# A nanobody interface with a MoaD/ThiS family protein

The target was a MoaD/ThiS family protein, or possibly one domain of it, from an unclassified gammaproteobacterium. The site comprised strands bearing both hydrophobic and charged side chains, a short helical stretch and neighbouring loops. The binder was a 125-residue nanobody (VHH). All structures and binding outcomes described here were predicted computationally, not measured.

Target sequence: MTTIRFTSTIQRHVSAPDLEVDANTVDEALDRYFDRYPDVRSYVLDNQGAVRHHMLVLADGISITDRLRLSDSVGSDTELFIFQALSGG

Starting nanobody sequence: QVQLVESGGGSVQAGGSLRLSCAASGSGASLLVAGWFRQAPGKEREGVAALDARRGTTYYANSVKGRFTVSLDNAKNTVYLQMNSLKPEDTALYYCAALYYVRTSSGRYTIEEYWGQGTQVTVSA

This is the structural model for those sequences.
């Protein structure tokens, strides 16, 4: 299961609990997250489905490389961490 | 495990400069992201600057872009915020926050979020 976690800064705006999902890519993991918590989507992704400029997505501590299609691989022990670095997201 | 301590706050006149420091202590932790946040009285806490330590990428809120610079001294485990051309609107309590990759007691690694206590910046007209 891939674990998806959000920093405390986004929690001030929207309920974004931790969730474990079964996925092979960042895109699949976030899609399953947003199926469960749809209000979180607009804080993370723009209307084209890319990671918003002021949001960071880390897979096991490394920023993902494909912010447009979110094709980076994830696995059973991957921790995705989403961090809102700036206000205005 | 990790402790963050801010310093460098104080009072200055508009147009002045201050440099904030955020010193990290702790063992077995690798810095991933550092950020500077501020909260003025009666306002929400806002993120003003951030650094992705591994990629070297910096991010700035529009209200501070061109005036503030975030940087990292890896040897000292210290993150800086250089604040130039300060305005009264920059008056706030400034916090550093950081994400670290930390080894747990079970030997597994996880991302942990840490916050400093805050340092006051006051800018007089």
């Amino acid at each position: 299961m891939t674990t998806i976690r959000f920093t405390s800064t986004i929690q001030r705006h929207v309920s974004a609990p931790d969730l474990e999902v079964d996925a092979n890519t960042v895109d699949e993991a976030l899609d399953r997250y947003f199926d469960r918590y749809p209000d979180v989507r607009s804080y993370v992704l723009d209307n084209q489905g890319a990671v918003r400029h002021h949001m960071l997505v880390l897979a096991d501590g490394i920023s993902i490389t494909d912010r447009l299609r979110l094709s980076d691989s994830v696995g059973s022990d991957t921790e995705l961490f989403i961090f809102q670095a700036l206000s205005g997201g | 495990q990790v402790q963050l301590v801010e310093s460098g706050g104080g009072s200055v006149q508009a147009g002045g400069s201050l440099r904030l420091s955020c010193a990290a202590s702790g063992s077995g932790a690798s810095l991933l992201v550092a950020g500077w946040f501020r909260q003025a009285p009666g306002k929400e806490r806002e993120g003003v600057a951030a650094l992705d330590a591994r990629r070297g990428t910096t991010y700035y809120a529009n209200s501070v872009k061109g005036r503030f610079t975030v940087s990292l001294d890896n040897a000292k485990n210290t993150v800086y915020l250089q604040m130039n051309s300060l305005k009264p609107e920059d008056t706030a309590l400034y916090y550093c926050a950081a994400l670290y990759y930390v080894r747990t007691s079970s030997g597994r690694y996880t991302i942990e979020e840490y916050w400093g206590q805050g340092t006051q910046v006051t800018v007089s007209a």

Residues were numbered sequentially along each chain, without an antibody numbering scheme. All edits were made in the binder, and each mutant was built from and compared with the best design up to that point, termed the parent.

## CDR3 at the target's strands, and the CDR2 flank

Mutant 1 combined Arg55 to Val, Thr110 to His and Ile111 to Lys, and the predicted effect on binding was strongly unfavorable. In the parent, CDR2 residue Arg55 lay against target Ser63 and hydrogen-bonded to its backbone. In CDR3, Thr110 and the backbone of Ile111 bonded to target Arg5 and Glu79, while the Ile111 side chain rested on target Phe81. The mutant could not be placed reliably, so its own contacts were unknown.

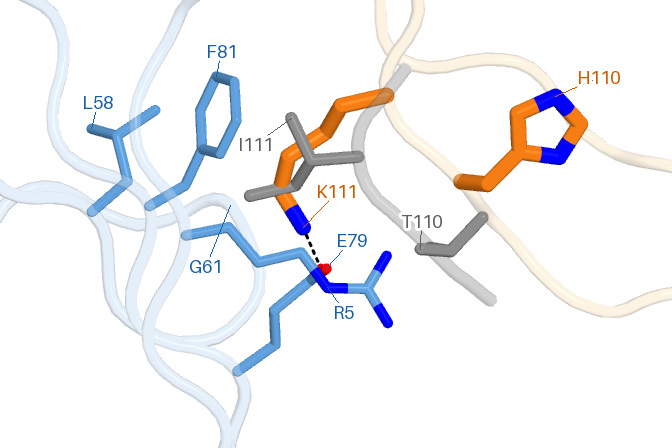
Ile111 to Lys and Thr110 to His near target Arg5, Glu79 and Phe81, with old side chains in gray, new ones in orange and target residues in blue. Dashes in these pictures mark polar contacts in a single prediction; some don't hold up in repeat predictions, and the text doesn't count them.

Mutant 2, with Ala50 to Gly and Ile111 to Lys, was predicted to bind far more weakly than the parent. No dependable pose emerged. Glycine removed the methyl group that had met target Ala85, and lysine may have brought an unwelcome positive charge near target Arg5.

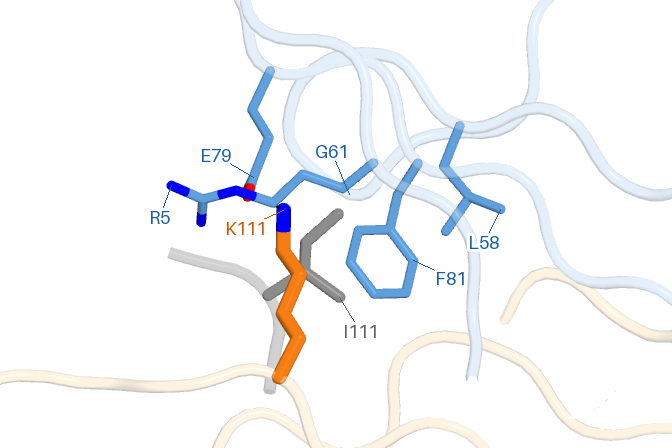
Ile111 to Lys beside target Arg5, Glu79 and Phe81.

Carrying Val33 to Arg, Arg55 to Gln and Tyr101 to Asn, mutant 3 formed a weaker predicted interaction than the parent. Its placement was uncertain. Val33 in CDR1 had sat against target Leu56, Leu58 and Phe83, a hydrophobic patch probably ill suited to a long, charged arginine. The other edits altered the residues facing target Ser63 and Asp60.

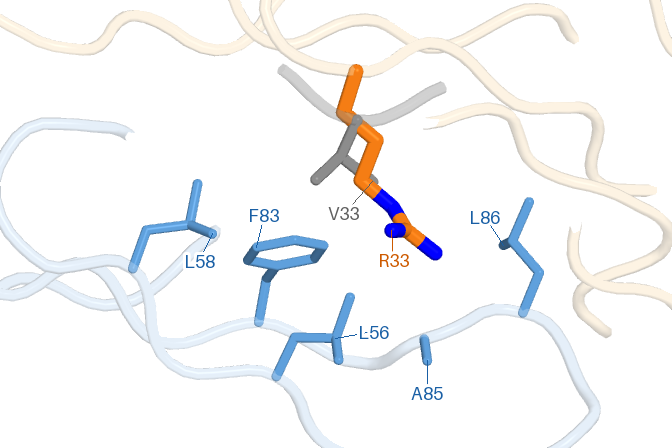
Val33 to Arg among target Leu56, Leu58 and Phe83.

In mutant 4, Asp52 to Gly and Ile111 to Leu seemed to hurt predicted binding severely. Glycine could not supply the side-chain hydrogen bond that Asp52 had made to target Ser63. Leucine kept position 111 hydrophobic but moved the branch point away from the backbone. Without a reliable pose, neither explanation could be checked.

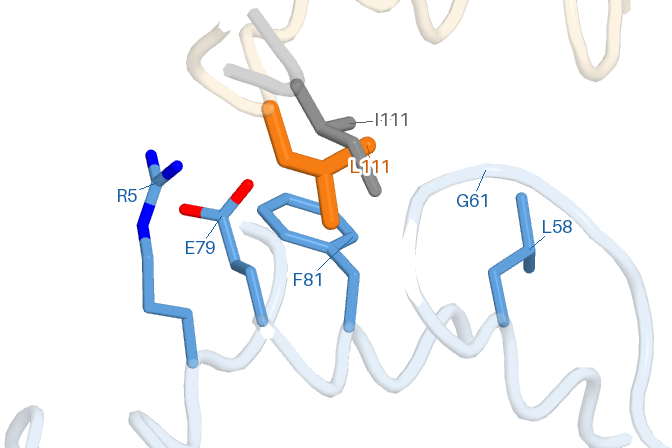
Ile111 to Leu near target Arg5, Glu79 and Phe81, with the mutant superposed on the parent's pose.

For mutant 5, with Arg55 to Lys, Tyr101 to Arg and Ile111 to Thr, predicted association with the target was favored over that of the parent. Lys55 preserved the contacts with target Ser63. Arg101 lay against target Asp60 as tyrosine had, now offering a complementary charge, although no salt bridge was identified. Thr111 kept the backbone bonds to target Arg5 and Glu79 and the contact with target Phe81, and added a side-chain hydrogen bond to Glu79. Threonine, branched like isoleucine but bearing a hydroxyl, plausibly suited this boundary between aromatic and charged surface. Binder Leu99 lost its contact with target Thr7. All three edits were carried forward, their separate contributions unresolved.

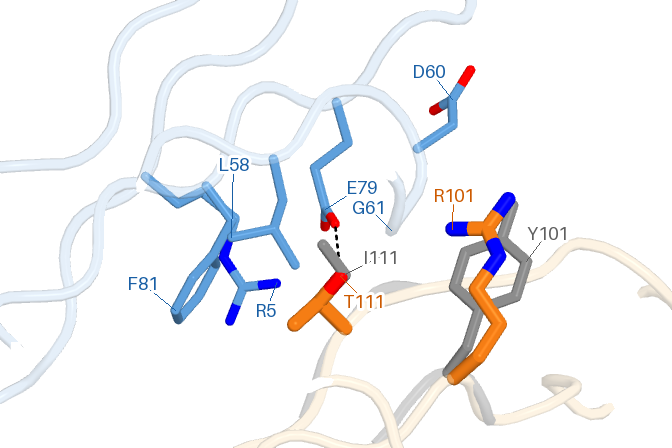
Ile111 to Thr and Tyr101 to Arg with target Arg5, Asp60, Glu79 and Phe81.

## The hydrophobic patch and the adjoining loop

Mutant 6 introduced Leu32 to Tyr, Val33 to Thr and Leu99 to Val, with a strongly unfavorable predicted effect on binding. Leu32 had contacted target Leu58 and Gly61, Val33 the target's Leu56, Leu58 and Phe83, and Leu99 its Phe81 and Phe83. No trustworthy pose was obtained. Enlarging one residue, making another polar and shortening the third may have spoiled a close nonpolar fit.

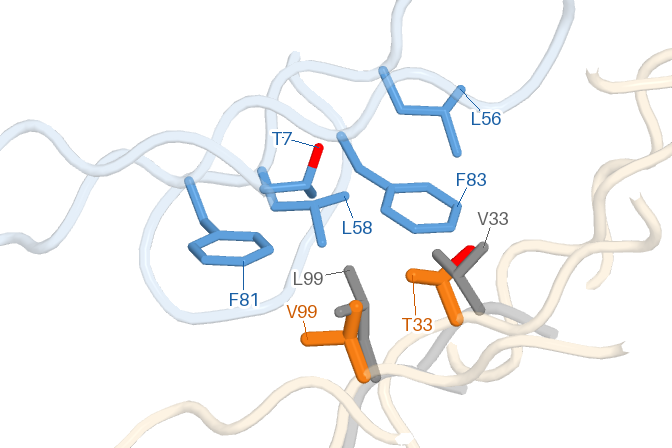
Val33 to Thr and Leu99 to Val facing target Leu56, Leu58, Phe81 and Phe83.

Mutant 7, with Ala53 to Val and Thr57 to Ile, was predicted to bind more strongly than the parent. Neither CDR2 position made a persistent target contact before or after the change, but neighbouring binder residue Arg54 now lay against target Ile62. The larger, branched side chains may have adjusted the loop's shape, though the contacts did not establish a mechanism. Both edits were retained in the new parent.

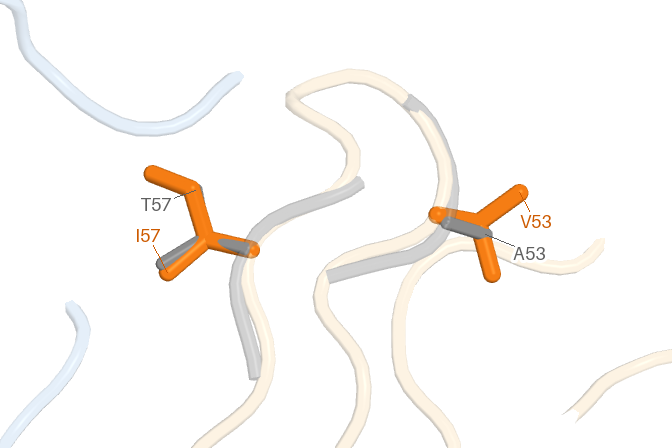
Ala53 to Val and Thr57 to Ile, with no target residue near enough to be drawn.

Carrying Asp52 to Ser, Leu99 to Phe and Thr111 to Met, mutant 8 formed a much weaker predicted interaction than the parent. Its binding geometry was unresolved. Serine may have been too short to reach target Ser63, phenylalanine may have crowded target Phe81 and Phe83, and methionine lacked the hydroxyl that had bonded to target Glu79.

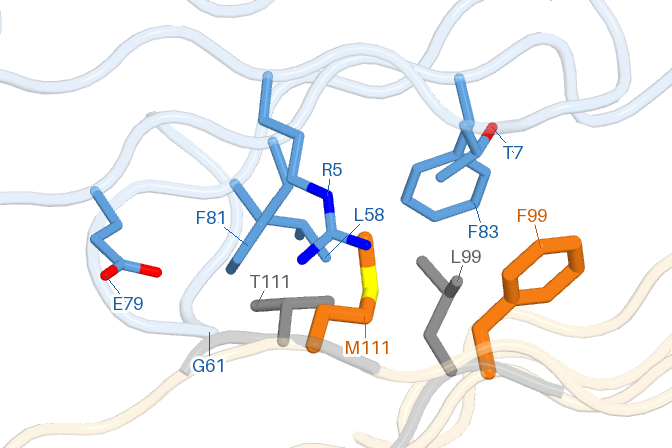
Thr111 to Met and Leu99 to Phe near target Glu79, Phe81 and Phe83.

In mutant 9, Asp52 to Val, Lys55 to Arg and Arg101 to His appeared very harmful to predicted binding. Val52 only grazed target Leu56 and Ser63, and Arg55 only grazed target Ser63 and Ile64, so their hydrogen bonds to Ser63 were gone. His101 still met target Asp60. Binder Tyr59 gained contact with target Ala85, but binder Val33 and Phe37 parted from target Leu56 and Phe83, respectively. Since arginine at 55 had bonded to Ser63 in the starting design, the loss of Asp52 was a likelier source of the disruption.

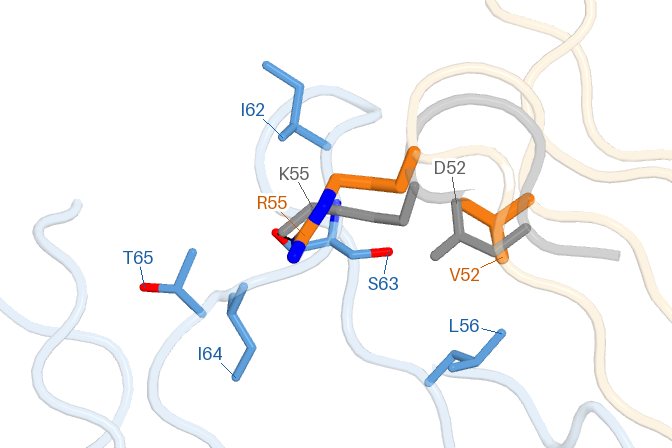
Lys55 to Arg and Asp52 to Val beside target Leu56, Ser63 and Ile64.

## The aromatic strand and the helical edge

For mutant 10, with Tyr59 to Thr, Leu99 to Asn and Glu113 to Ile, predicted association was heavily disfavored relative to the parent. The complex could not be modelled with confidence. Tyr59 had covered target Leu56 and Leu86, while Glu113 had hydrogen-bonded to target Thr7 and to both the side chain and backbone of target Ser8. Isoleucine could not replace those bonds, and asparagine at 99 was probably a poor partner for the target's phenylalanines.

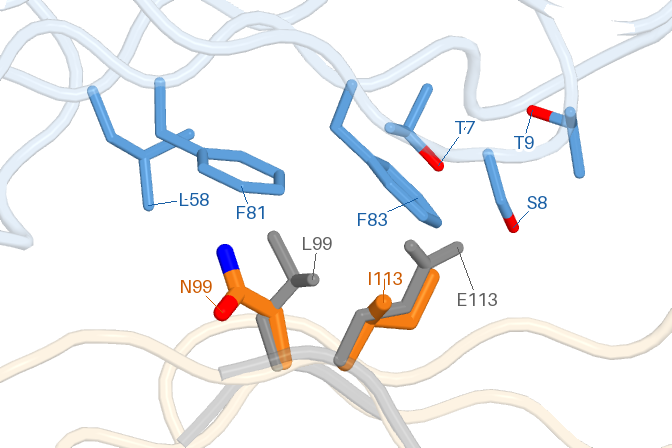
Glu113 to Ile and Leu99 to Asn near target Thr7, Ser8, Phe81 and Phe83, with the mutant overlaid on the parent's pose.

Mutant 11 combined Leu99 to Val, Arg101 to Ser and Arg108 to Pro, and the predicted effect was again strongly unfavorable. Val99 still reached target Phe81 and Phe83, but Ser101 lost contact with target Asp60, and Pro108 lost arginine's marginal contact with target Asp77. Binder Thr110 no longer bonded to target Arg5 or Glu79, and binder Arg54 left target Ile62. Proline, which restricts the backbone, may have distorted this stretch of CDR3.

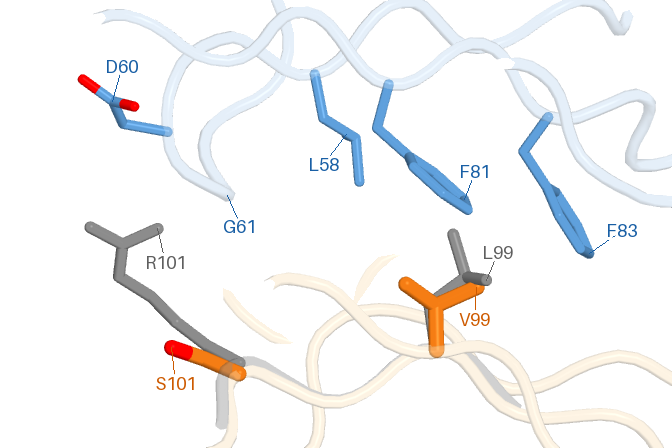
Leu99 to Val and Arg101 to Ser with target Asp60, Phe81 and Phe83.

Mutant 12, with Leu99 to Met and Glu113 to Ser, had far weaker predicted binding than the parent. It adopted no reliable pose. Serine lacked the reach and charge with which glutamate had engaged target Thr7 and Ser8, and flexible methionine may have fitted target Phe81 and Phe83 less well than leucine.

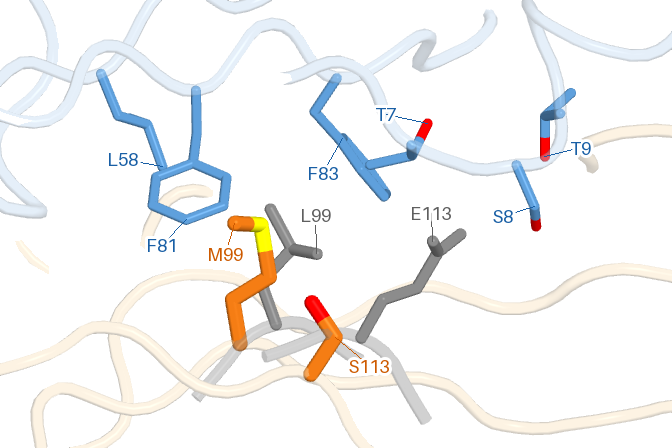
Glu113 to Ser and Leu99 to Met near target Thr7, Ser8, Phe81 and Phe83.

## Polar margins of the interface

Carrying Arg101 to Gly and Thr111 to Ile, mutant 13 made a much weaker predicted interaction than the parent. Gly101 lost contact with target Asp60. Ile111 kept its backbone bonds and its contact with target Phe81 but lacked the side-chain bond to target Glu79. New contacts appeared between binder Arg45 and target Arg12, between the backbones of binder Gly47 and target Ser87, and between binder Tyr109 and target Asp60. These did not compensate, suggesting that Arg101, the Thr111 hydroxyl or both mattered more.

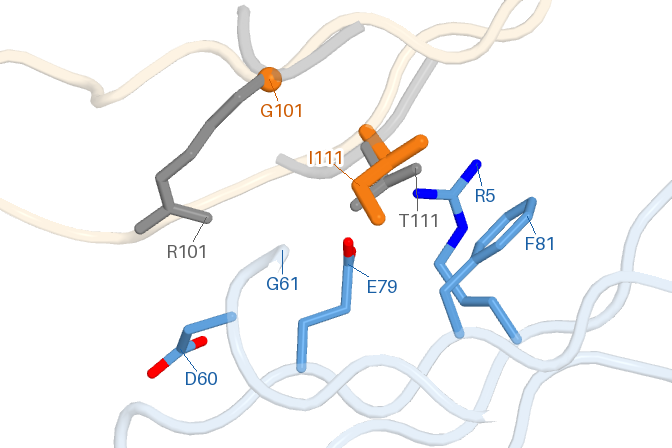
Thr111 to Ile and Arg101 to Gly beside target Asp60, Glu79 and Phe81.

In mutant 14, Ala50 to Pro and Thr111 to Tyr seemed to impair predicted binding greatly. The binder's position was uncertain. Proline may have strained the backbone facing target Ala85, and tyrosine was probably too large to place its hydroxyl as threonine had beside target Glu79.

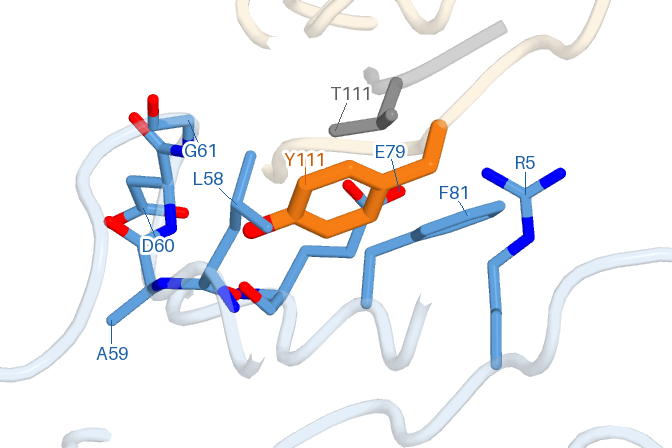
Thr111 to Tyr near target Arg5, Glu79 and Phe81, with the mutant placed on the parent's pose.

For mutant 15, with Ser30 to Asn, Lys55 to Arg and Glu112 to Ser, predicted association was on par with that of the parent. Position 30 made no lasting contact in either form, and Ser112 gave up only a glancing contact with target Arg5. With Asp52 present, Arg55 reproduced lysine's contacts with target Ser63, suggesting that either basic residue served. The parent was kept.

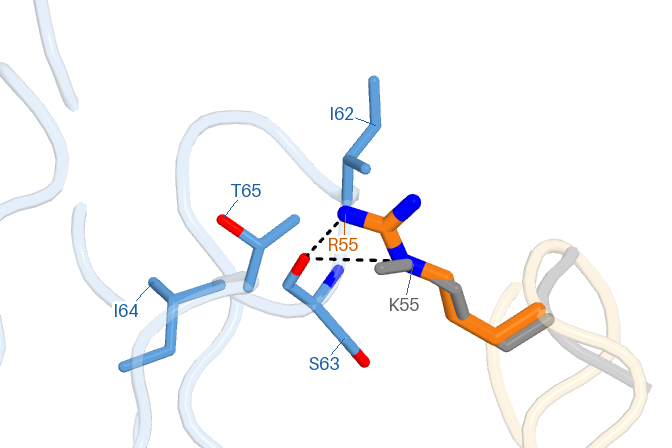
Lys55 to Arg beside target Ile62, Ser63 and Ile64.

Mutant 16 introduced Gly28 to Phe, Val53 to Ala and Lys55 to Leu, with a predicted effect that was markedly unfavorable. Leu55, lacking a side-chain donor, lost the bond to the backbone of target Ser63 and only brushed that residue. Binder Glu113 also lost its bond to target Thr7. Positions 28 and 53 remained without stable contacts, although indirect effects on loop shape could not be excluded.

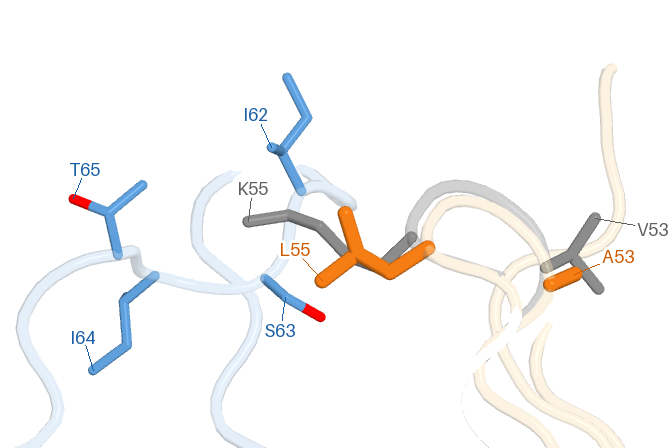
Lys55 to Leu and Val53 to Ala near target Ile62, Ser63 and Ile64.

Mutant 17, with Leu99 to Ile and Thr111 to Val, was expected to bind much more weakly than the parent. Ile99 retained target Phe81 but lost target Phe83, as did binder Phe37. Val111 kept its contact with Phe81 and its backbone bond to target Arg5, but made neither a backbone nor a side-chain bond to target Glu79. Even these conservative edits thus appeared to loosen both the aromatic contacts and their polar border.

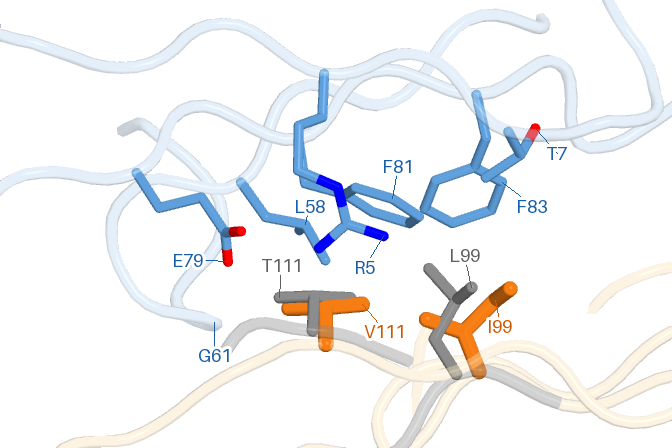
Thr111 to Val and Leu99 to Ile with target Arg5, Glu79, Phe81 and Phe83.

Carrying Arg54 to Ser, Tyr59 to His and Thr111 to Ala, mutant 18 formed a weaker predicted interaction than the parent. Ser54 stayed against target Ile62 and added hydrogen bonds to target Ser63, while binder Leu99 gained contact with target Leu58. However, His59 retained target Leu86 without reaching target Leu56, and Ala111 lost the side-chain bond to target Glu79 while keeping its other contacts. Binder Lys55 and Glu113 also lost their bonds to target Ser63 and Thr7, respectively. These losses apparently outweighed the gains.

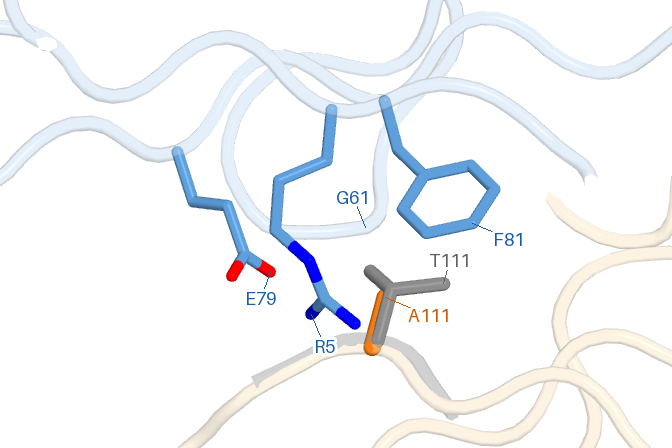
Thr111 to Ala beside target Arg5, Glu79 and Phe81.

## The resulting design and the target's preferences

The best design overall was mutant 7, which differed from the start by Ala53 to Val, Arg55 to Lys, Thr57 to Ile, Tyr101 to Arg and Ile111 to Thr. It was predicted to bind far better than the starting nanobody, and its interface was modelled with confidence.

Final nanobody sequence: QVQLVESGGGSVQAGGSLRLSCAASGSGASLLVAGWFRQAPGKEREGVAALDVRKGITYYANSVKGRFTVSLDNAKNTVYLQMNSLKPEDTALYYCAALYRVRTSSGRYTTEEYWGQGTQVTVSA

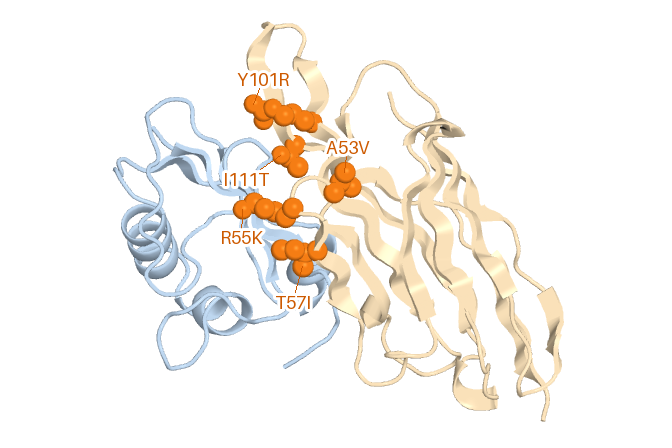
The complete final complex, with the target in pale blue, the binder in pale orange and side chains that differ from the start as orange spheres.

Because every mutant carried several edits, preferences at individual positions remained inferences. The predictions favored closely fitted nonpolar side chains over the target's Leu56, Leu58, Phe81 and Phe83, supplied by binder Leu32, Val33, Phe37 and Leu99. Every mutant that replaced Leu99 fared much worse. Binder Ala50 and Tyr59 extended this surface to target Ala85 and Leu86.

Around that patch, the predictions favored specific polar partners. Binder Thr110 and Thr111 engaged target Arg5 and Glu79, with position 111 apparently best served by a small, branched, hydroxyl-bearing residue. Binder Asp52 and either lysine or arginine at 55 held target Ser63, binder Arg101 faced target Asp60, and binder Glu113 bonded to target Thr7 and Ser8. Valine at 53 and isoleucine at 57 were favored as a pair despite making no persistent contact.

The predictions argued against charged or polar residues at binder positions 33 and 99, long or bulky replacements at 111, nonpolar residues at 55, glycine or proline at 50, and removal of the carboxylates at 52 and 113.